The surface covered by the binder consisted of an alanine-rich helix, the end of a second helix near the C-terminus, and the adjoining loops of a DUF302 domain-containing protein from a Dehalococcoidia bacterium. The binder was a nanobody (VHH) of 121 residues. All structures and binding effects described here were predicted by computation, and none was measured in the laboratory.

Target sequence: MSSSPVLQFRIDLPFAAAEEAVRAALAVEGFGILTEVNVAAVFKSRLGLDTPPQKLLGACNPDLAHASLEAEPSVGAFLPCGVALREGEAPGQTLVALQNPALLAGMFSTPGLETPSLDATTRLTRALSSIGSPV

Starting nanobody sequence: QVQLQESGGGLVQAGGSLRLSCTYSGQTSSIVLMGWFRQAPGKERETVATIFFVNGNTQYADAVKGRFTISRDNAKDTVYLEMNSLKPEDTAVYYCASLYKVSEGKYERNWGQGTQVTVSS

The two are predicted to dock like this:
């Protein structure tokens, strides 16, 4: 079991195409996107800064979220699962950072949280491994 | 709706080569990516190689890098997996899969029936 707070992957696609691949891979694992922040647009509109593409997504598997919240309501502060996309250093690359749900479960020490958290970690890892490489 | 038909599996000696083919049809303009997956007895299905339809870029599992090549022939609507320097641990059922957009925000993965690859020592 990984002890890293973040699971990282590299996708050999430009940002927009990589985002679609991420959304598609998560969807087939039962994760829909509930929240979205276009960081570059926010920095442009609020700070006047031009920055590389960066987007923060909140991914949710409803069955796993329900089980997690039933076991530990305060885990809601960490939901939906964070998925951060940013432009990679090489042309045509995108980096993806995922919240590690199994590590989160360990922080709570709540019975009943471990199983949905391990399931979420397995599914997220499987999704991203189908479109990219761990880094 | 994307339909897939696989071929090319079989028995081969270690160090040998095989080429798997996967012909796709239907709503092919909505395909995001296609890939090859494999499942050995008692193990979970794992990604082997992926090809992205937007630009033809590819991705490989570490265990097959440098030995396997995924490619696409648009004229034949076919994705290939060229497998070289085969090892007994490559023995598995190999599945072609497509990941395609059904509607805004909705995606599906369709699977081929699988083709057995057996590598004898």
């Amino acid at each position: 079991m990984s002890s890293s707070p973040v699971l990282q992957f590299r996708i050999d696609l430009p940002f927009a195409a990589a985002e679609e691949a991420v959304r598609a891979a998560l969807a087939v694992e039962g994760f829909g996107i509930l929240t979205e922040v276009n960081v570059a647009a926010v920095f442009k509109s609020r700070l006047g800064l031009d920055t590389p593409p960066q987007k923060l997504l909140g991914a949710c598997n409803p069955d796993l979220a329900h089980a997690s919240l039933e076991a530990e309501p305060s885990v809601g502060a960490f939901l939906p699962c964070g998925v951060a996309l940013r432009e990679g250093e090489a042309p045509g690359q995108t980096l993806v950072a995922l919240q590690n749900p199994a590590l989160l479960a360990g922080m709570f020490s709540t019975p009943g949280l471990e199983t949905p958290s391990l399931d979420a970690t397995t599914r997220l890892t499987r999704a991203l491994s189908s479109i990219g490489s761990p880094v | 709706q994307v339909q897939l038909q696989e071929s090319g599996g079989g028995l081969v000696q270690a160090g040998g080569s095989l080429r798997l083919s996967c012909t796709y049809s239907g709503q092919t303009s909505s395909i995001v990516l296609m890939g090859w997956f494999r499942q050995a007895p008692g193990k979970e299905r794992e990604t082997v190689a992926t090809i992205f339809f937007v630009n033809g870029n590819t991705q490989y599992a570490d265990a097959v890098k440098g030995r396997f090549t995924i490619s696409r022939d648009n004229a034949k609507d076919t994705v290939y997996l060229e497998m070289n320097s085969l090892k007994p641990e490559d023995t598995a059922v190999y599945y072609c899969a497509s990941l395609y957009k059904v509607s805004e925000g909705k995606y599906e993965r369709n699977w081929g029936q699988g083709t057995q690859v057996t590598v004898s020592s």

Residues were numbered sequentially along each chain, without antibody conventions. In the starting model, CDR3 residues L99, Y107 and R109 lay along the target helix running through E20, R23, A24, A27 and V28, while CDR2 met target D12, L13 and S130 to G132. Each design was made from, and compared with, the best sequence available at that point, termed the parent sequence.

Predicted engagement of the target by the N55R+L99I design intensified. In CDR2, N55 had only grazed target L13 and P14, whereas the longer R55 rested against P14. In CDR3, I99 kept the contacts that leucine had made with target A24 and V28. Elsewhere, binder F52 reached target A21 and binder N57 reached target L13, while framework F37 left target S130. Better coverage of the proline may have helped, but the two effects could not be separated. Both substitutions were carried forward.

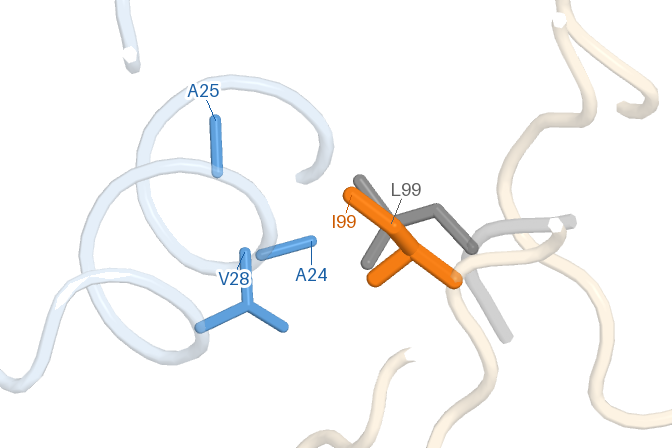
L99I is shown with the old side chain in gray, the new one in orange, and target A24, A25 and V28 in blue. The close-ups each come from a single predicted structure, whose polar contacts are dashed; the discussion ignores those that don't recur across predictions.

The binder was next changed by F52L, and what followed was a large impairment of predicted binding. The smaller CDR2 side chain still touched target L13 and I131 but no longer reached A21. Binder V32, T47 and N57 also lost contacts with target E20, S130 and L13, respectively, although binder R55 gained one with L13. Removing the ring appeared to disturb the wider fit in this background, and the parent sequence was retained.

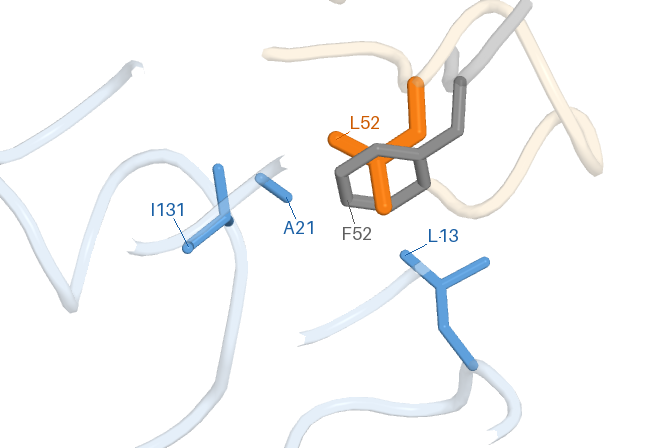
F52L is shown beside target L13, A21 and I131.

For F52L+V54A, the computed verdict was a gain. L52 again contacted target L13 and I131 without reaching A21, but binder V32 now met that alanine. Binder T50 and R55 added packing against target S130 and L13, respectively, as binder T47 and N57 lost theirs. In CDR2, V54 had skimmed target A17, and A54 lay only marginally against L13 and A17. Because this design differed from the preceding one by V54A alone, the alanine accounted for the reversal, perhaps by giving the loop room to settle. The double variant became the parent sequence.

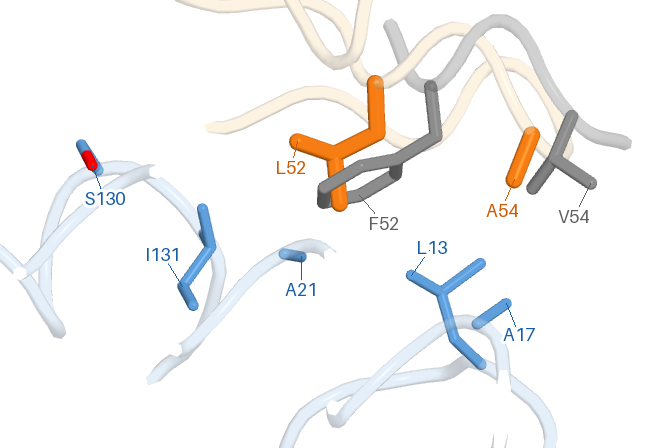
F52L+V54A is shown with target L13, A17, A21, S130 and I131.

It was N57M+K101R that was evaluated next, and the result was a far looser predicted binder than the parent sequence. In CDR2, N57 had formed a hydrogen bond to the backbone of target D12, and in CDR3, K101 had formed a salt bridge with target E20. The variant could not be placed reliably on the target. A methionine side chain cannot donate that hydrogen bond, and arginine keeps the charge but alters its geometry, so either could have contributed. Neither was kept.

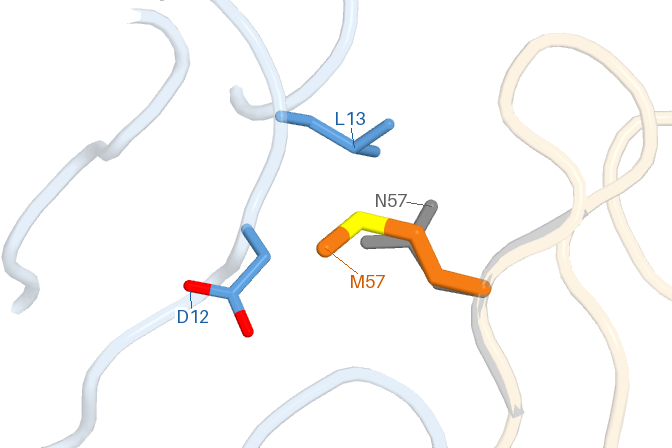
N57M is overlaid on the parent pose near target D12 and L13.

When R109Y was introduced, modelled binding weakened sharply, and the substitution was dropped. Tyrosine lay against target V28, as the CDR3 arginine had, while binder V32 lost its contact with target A21. These modest changes did little to explain so large a decline.

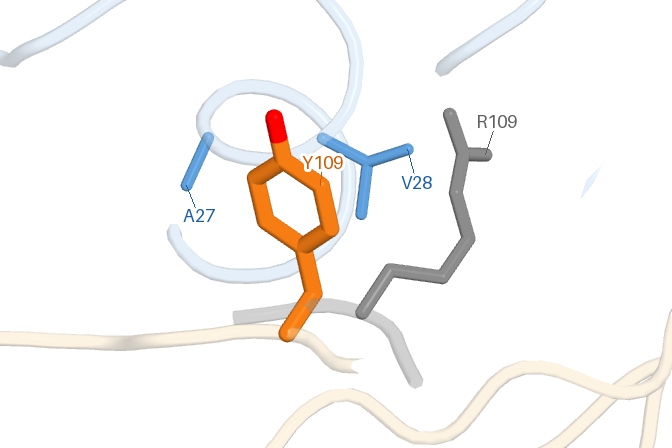
R109Y is shown next to target A27 and V28.

Predicted engagement by the A54F design waned severely. Binder A54 had sat just within reach of target L13 and A17, and with phenylalanine there, no dependable arrangement of the complex emerged. Together with the earlier benefit of replacing valine with alanine, this suggested that the position had little room for bulk, at least alongside binder L52. Alanine was retained.

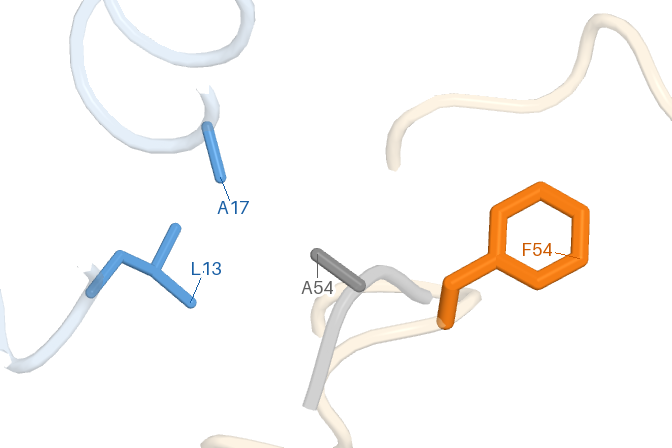
A54F is superimposed on the parent pose beside target L13 and A17.

The substitution R109L brought a large impairment of computed binding and was not adopted. Leucine preserved the contact with target V28, so the contacts offered no explanation. Since tyrosine had behaved similarly, nonpolar packing on this valine seemed insufficient, and the charge or hydrogen-bonding capacity of arginine may have mattered.

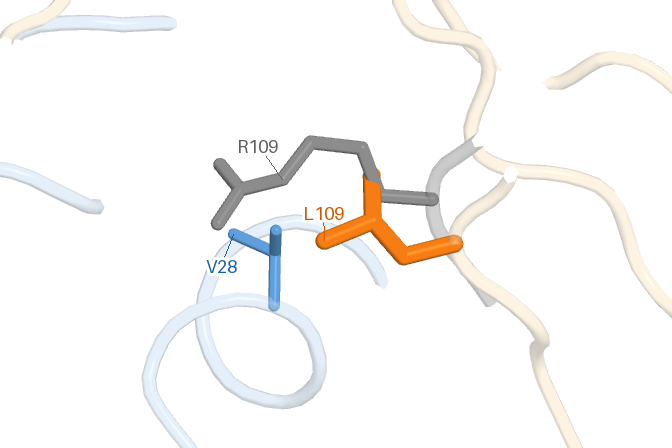
R109L is shown with target V28.

The verdict on I99A was neutral, with predicted binding about equal to that of the parent sequence. Isoleucine had spanned target A24 and V28, whereas alanine reached only A24. Binder L33 and F37 gained contacts with target A25 and V28, respectively, and a backbone hydrogen bond linked binder R45 to target R126. Meanwhile, binder V32 left target A21, and binder L52 left target L13 and I131. The gains and losses may have cancelled out, and I99 stayed in place.

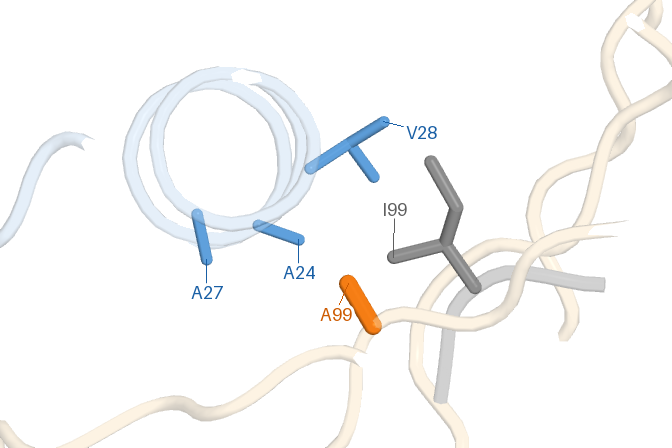
I99A is shown facing target A24, A27 and V28.

Evaluation of Y107V gave a binder expected to hold the target far more loosely than the parent sequence did. The CDR3 tyrosine had stretched across target E20, R23, A24 and A27 and formed a hydrogen bond to E20. No trustworthy model of the variant complex was obtained. Valine lacks both the hydroxyl and the broad ring, and probably could not cover the flat surface left by the helix's alanines. Tyrosine was kept.

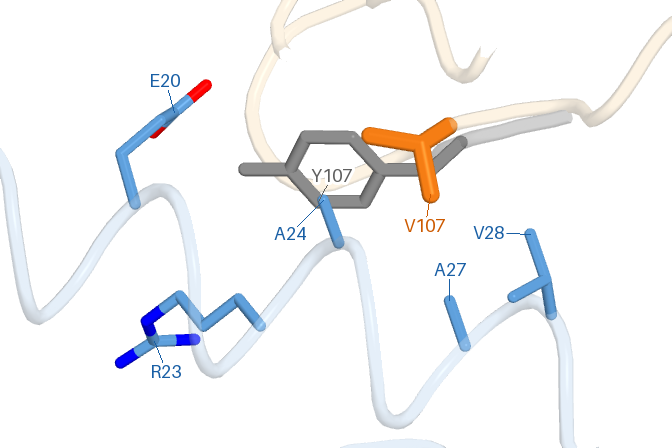
Y107V is overlaid on the parent pose with target E20, R23, A24, A27 and V28.

With L52D+R55K introduced, predicted binding weakened greatly, and the position of the binder became uncertain. In the parent sequence, L52 had lain against target L13 and I131, and R55 against target L13 and P14. Burying a carboxylate between aliphatic side chains is generally costly, which made aspartate a plausible cause, although a contribution from lysine could not be excluded. The pair was discarded.

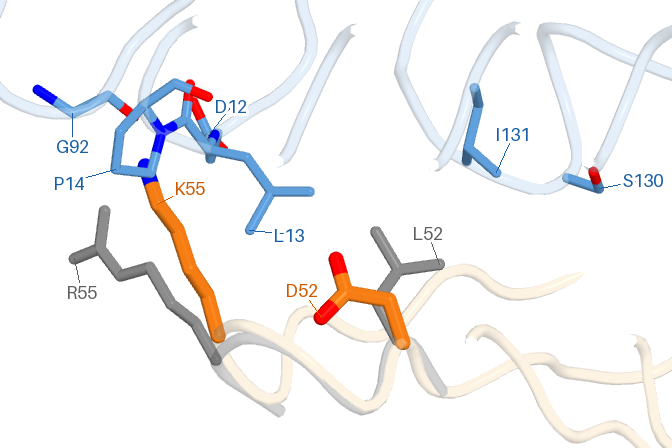
L52D+R55K is laid onto the parent pose among target D12, L13, P14, G92, S130 and I131.

Modelled engagement by the R55K+I99L design fell steeply. K55 kept the contact with target L13 but lost P14, while the restored L99 touched target A24 and V28 just as isoleucine had. Binder V32 and Q59 also lost packing against target E20 and S130, respectively. Lysine may have preserved the charge of arginine without its reach, but the shape of residue 99 could also have mattered. The parent sequence was unchanged.

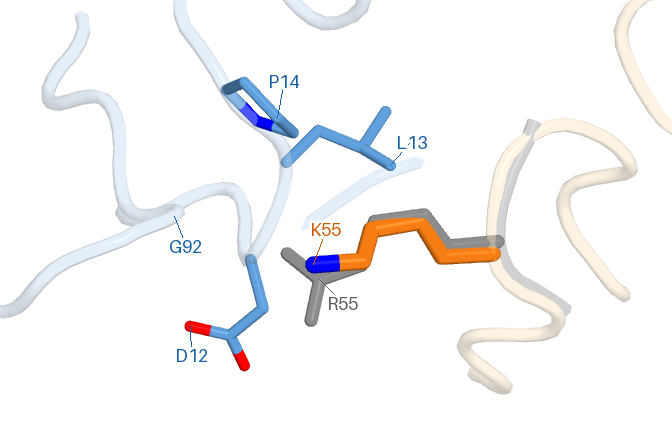
R55K is shown near target D12, L13, P14 and G92.

The binder was then altered by T50S+R109M, and a severe impairment of predicted binding followed. In CDR2, T50 had both packed against target S130 and formed a hydrogen bond to its backbone, while binder R109 had leaned on target V28. The new contacts could not be assigned with confidence. Serine retains the hydroxyl but loses a methyl group, and methionine removes a positive charge. The result agreed with the earlier replacements of R109 without isolating that position, and neither substitution was kept.

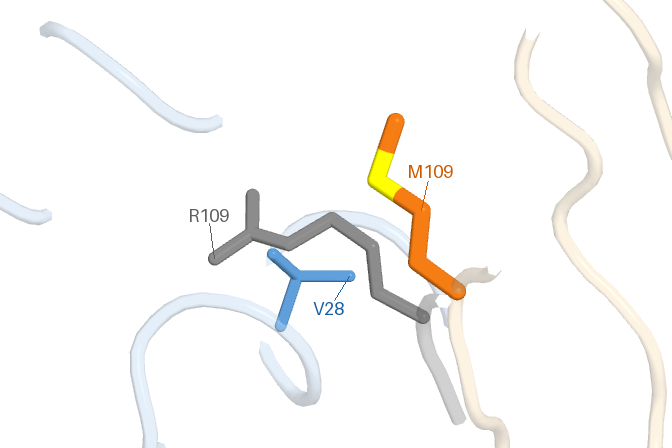
R109M is shown alongside target V28.

For R109W, the computed verdict was a heavy loss. Arginine had contacted target V28, but the tryptophan variant adopted no well-defined binding orientation and was set aside. All the replacements tried here were uncharged and largely hydrophobic, which was consistent with a need for the long, cationic side chain.

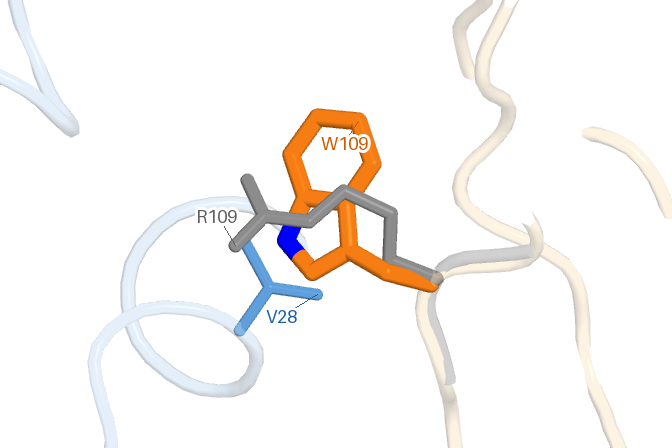
R109W is superimposed on the parent pose next to target V28.

It was N57I+I99V that came under evaluation next, and it was predicted to bind much less tightly than the parent sequence. Binder N57 had touched target D12 and bonded to its backbone, and binder I99 had covered target A24 and V28. The modelled complex was too uncertain to show what replaced these contacts. Because even alanine had been tolerated at position 99, loss of the asparagine amide was the likelier cause, though it was not tested alone. Both parental residues remained.

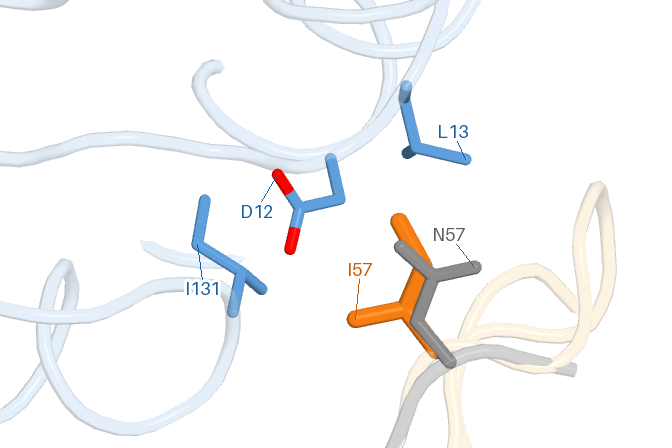
N57I is overlaid on the parent pose with target D12, L13 and I131.

When L52S+Y107N was introduced, computed binding weakened drastically, and no reliable placement was found. Binder L52 had contacted target L13 and I131, and binder Y107 had covered the target helix from E20 to A27. Smaller, polar side chains presumably removed nonpolar surface from both patches, although their separate costs were unknown. The design was not carried forward.

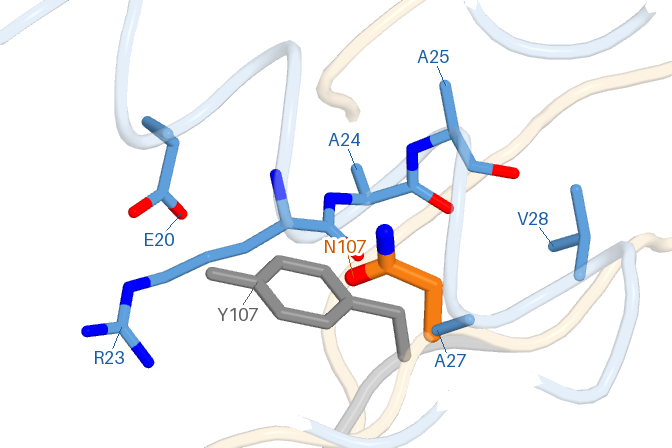
Y107N is laid onto the parent pose along target E20, R23, A24, A25, A27 and V28.

Predicted engagement by the L33Y design strengthened. In CDR1, leucine had only brushed target I131, whereas tyrosine packed against A25, S130 and I131, with no contacts gained or lost elsewhere. The larger ring appeared to fill space between the two target helices, joining the patches held by CDR2 and CDR3. L33Y was incorporated into the parent sequence.

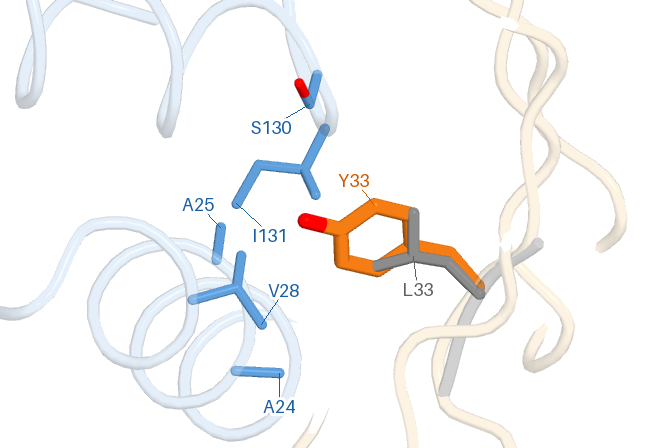
L33Y is shown among target A24, A25, V28, S130 and I131.

Changing the binder by L52M+R55L led to a large impairment of predicted binding. M52 retained the contacts with target L13 and I131, and L55 those with target L13 and P14. Binder Q59 exchanged its hydrogen bond to the backbone of target S130 for one to S133. Such similar contacts did not readily account for the decline, although the flexibility of methionine or the loss of the arginine charge might have played a part. The pair was rejected.

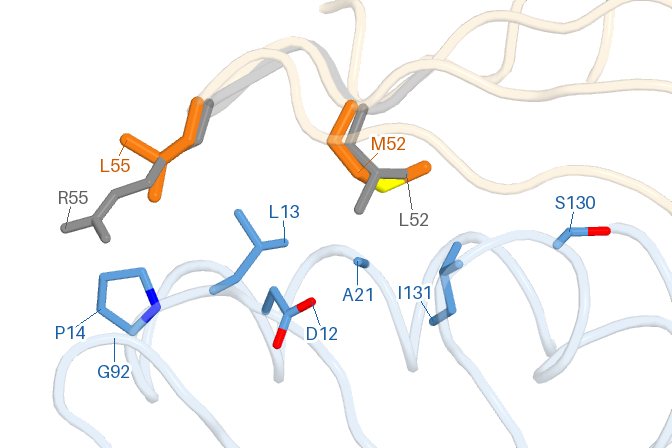
L52M+R55L is shown with target D12, L13, P14, A21, G92, S130 and I131.

The best design overall carried L33Y+F52L+V54A+N55R+L99I. It was predicted to bind far better than the starting nanobody, and its interface was modelled with confidence.

Final nanobody sequence: QVQLQESGGGLVQAGGSLRLSCTYSGQTSSIVYMGWFRQAPGKERETVATILFARGNTQYADAVKGRFTISRDNAKDTVYLEMNSLKPEDTAVYYCASIYKVSEGKYERNWGQGTQVTVSS

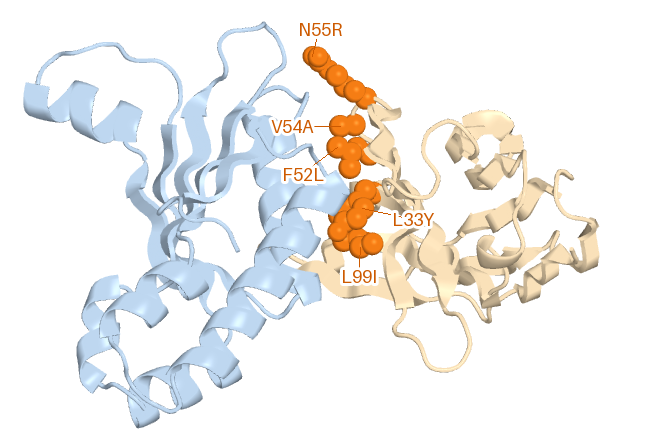
The whole final complex is shown with the target in pale blue, the binder in pale orange, and side chains that differ from the start as orange spheres.

Taken together, the predictions favored a binder that covered the target's nonpolar patches and made polar contacts around them. Aromatic rings suited the alanine-rich helix: binder Y107 lay along it and bonded to target E20, while binder Y33 bridged target A25 to S130 and I131. Beside target V28, arginine was preferred at binder position 109, and in the final model it also formed a hydrogen bond to that valine's backbone. Binder position 99 was more permissive, accepting isoleucine or alanine. In CDR2, the favored combination was leucine at 52 against target L13 and I131, a small residue at 54, and arginine at 55 over target L13 and P14. Binder T50, N57 and Q59 supplied hydrogen bonds to the target backbone, and binder K101 paired with target E20, although none of these was varied alone.

The predictions argued against shrinking binder Y107, adding bulk at position 54, replacing R109 with a hydrophobic residue, or introducing F52L without V54A. On the weaker evidence of paired substitutions, they also disfavored polar residues or methionine at binder position 52, lysine or leucine at 55, and nonpolar side chains in place of the hydrogen-bonding asparagine at 57.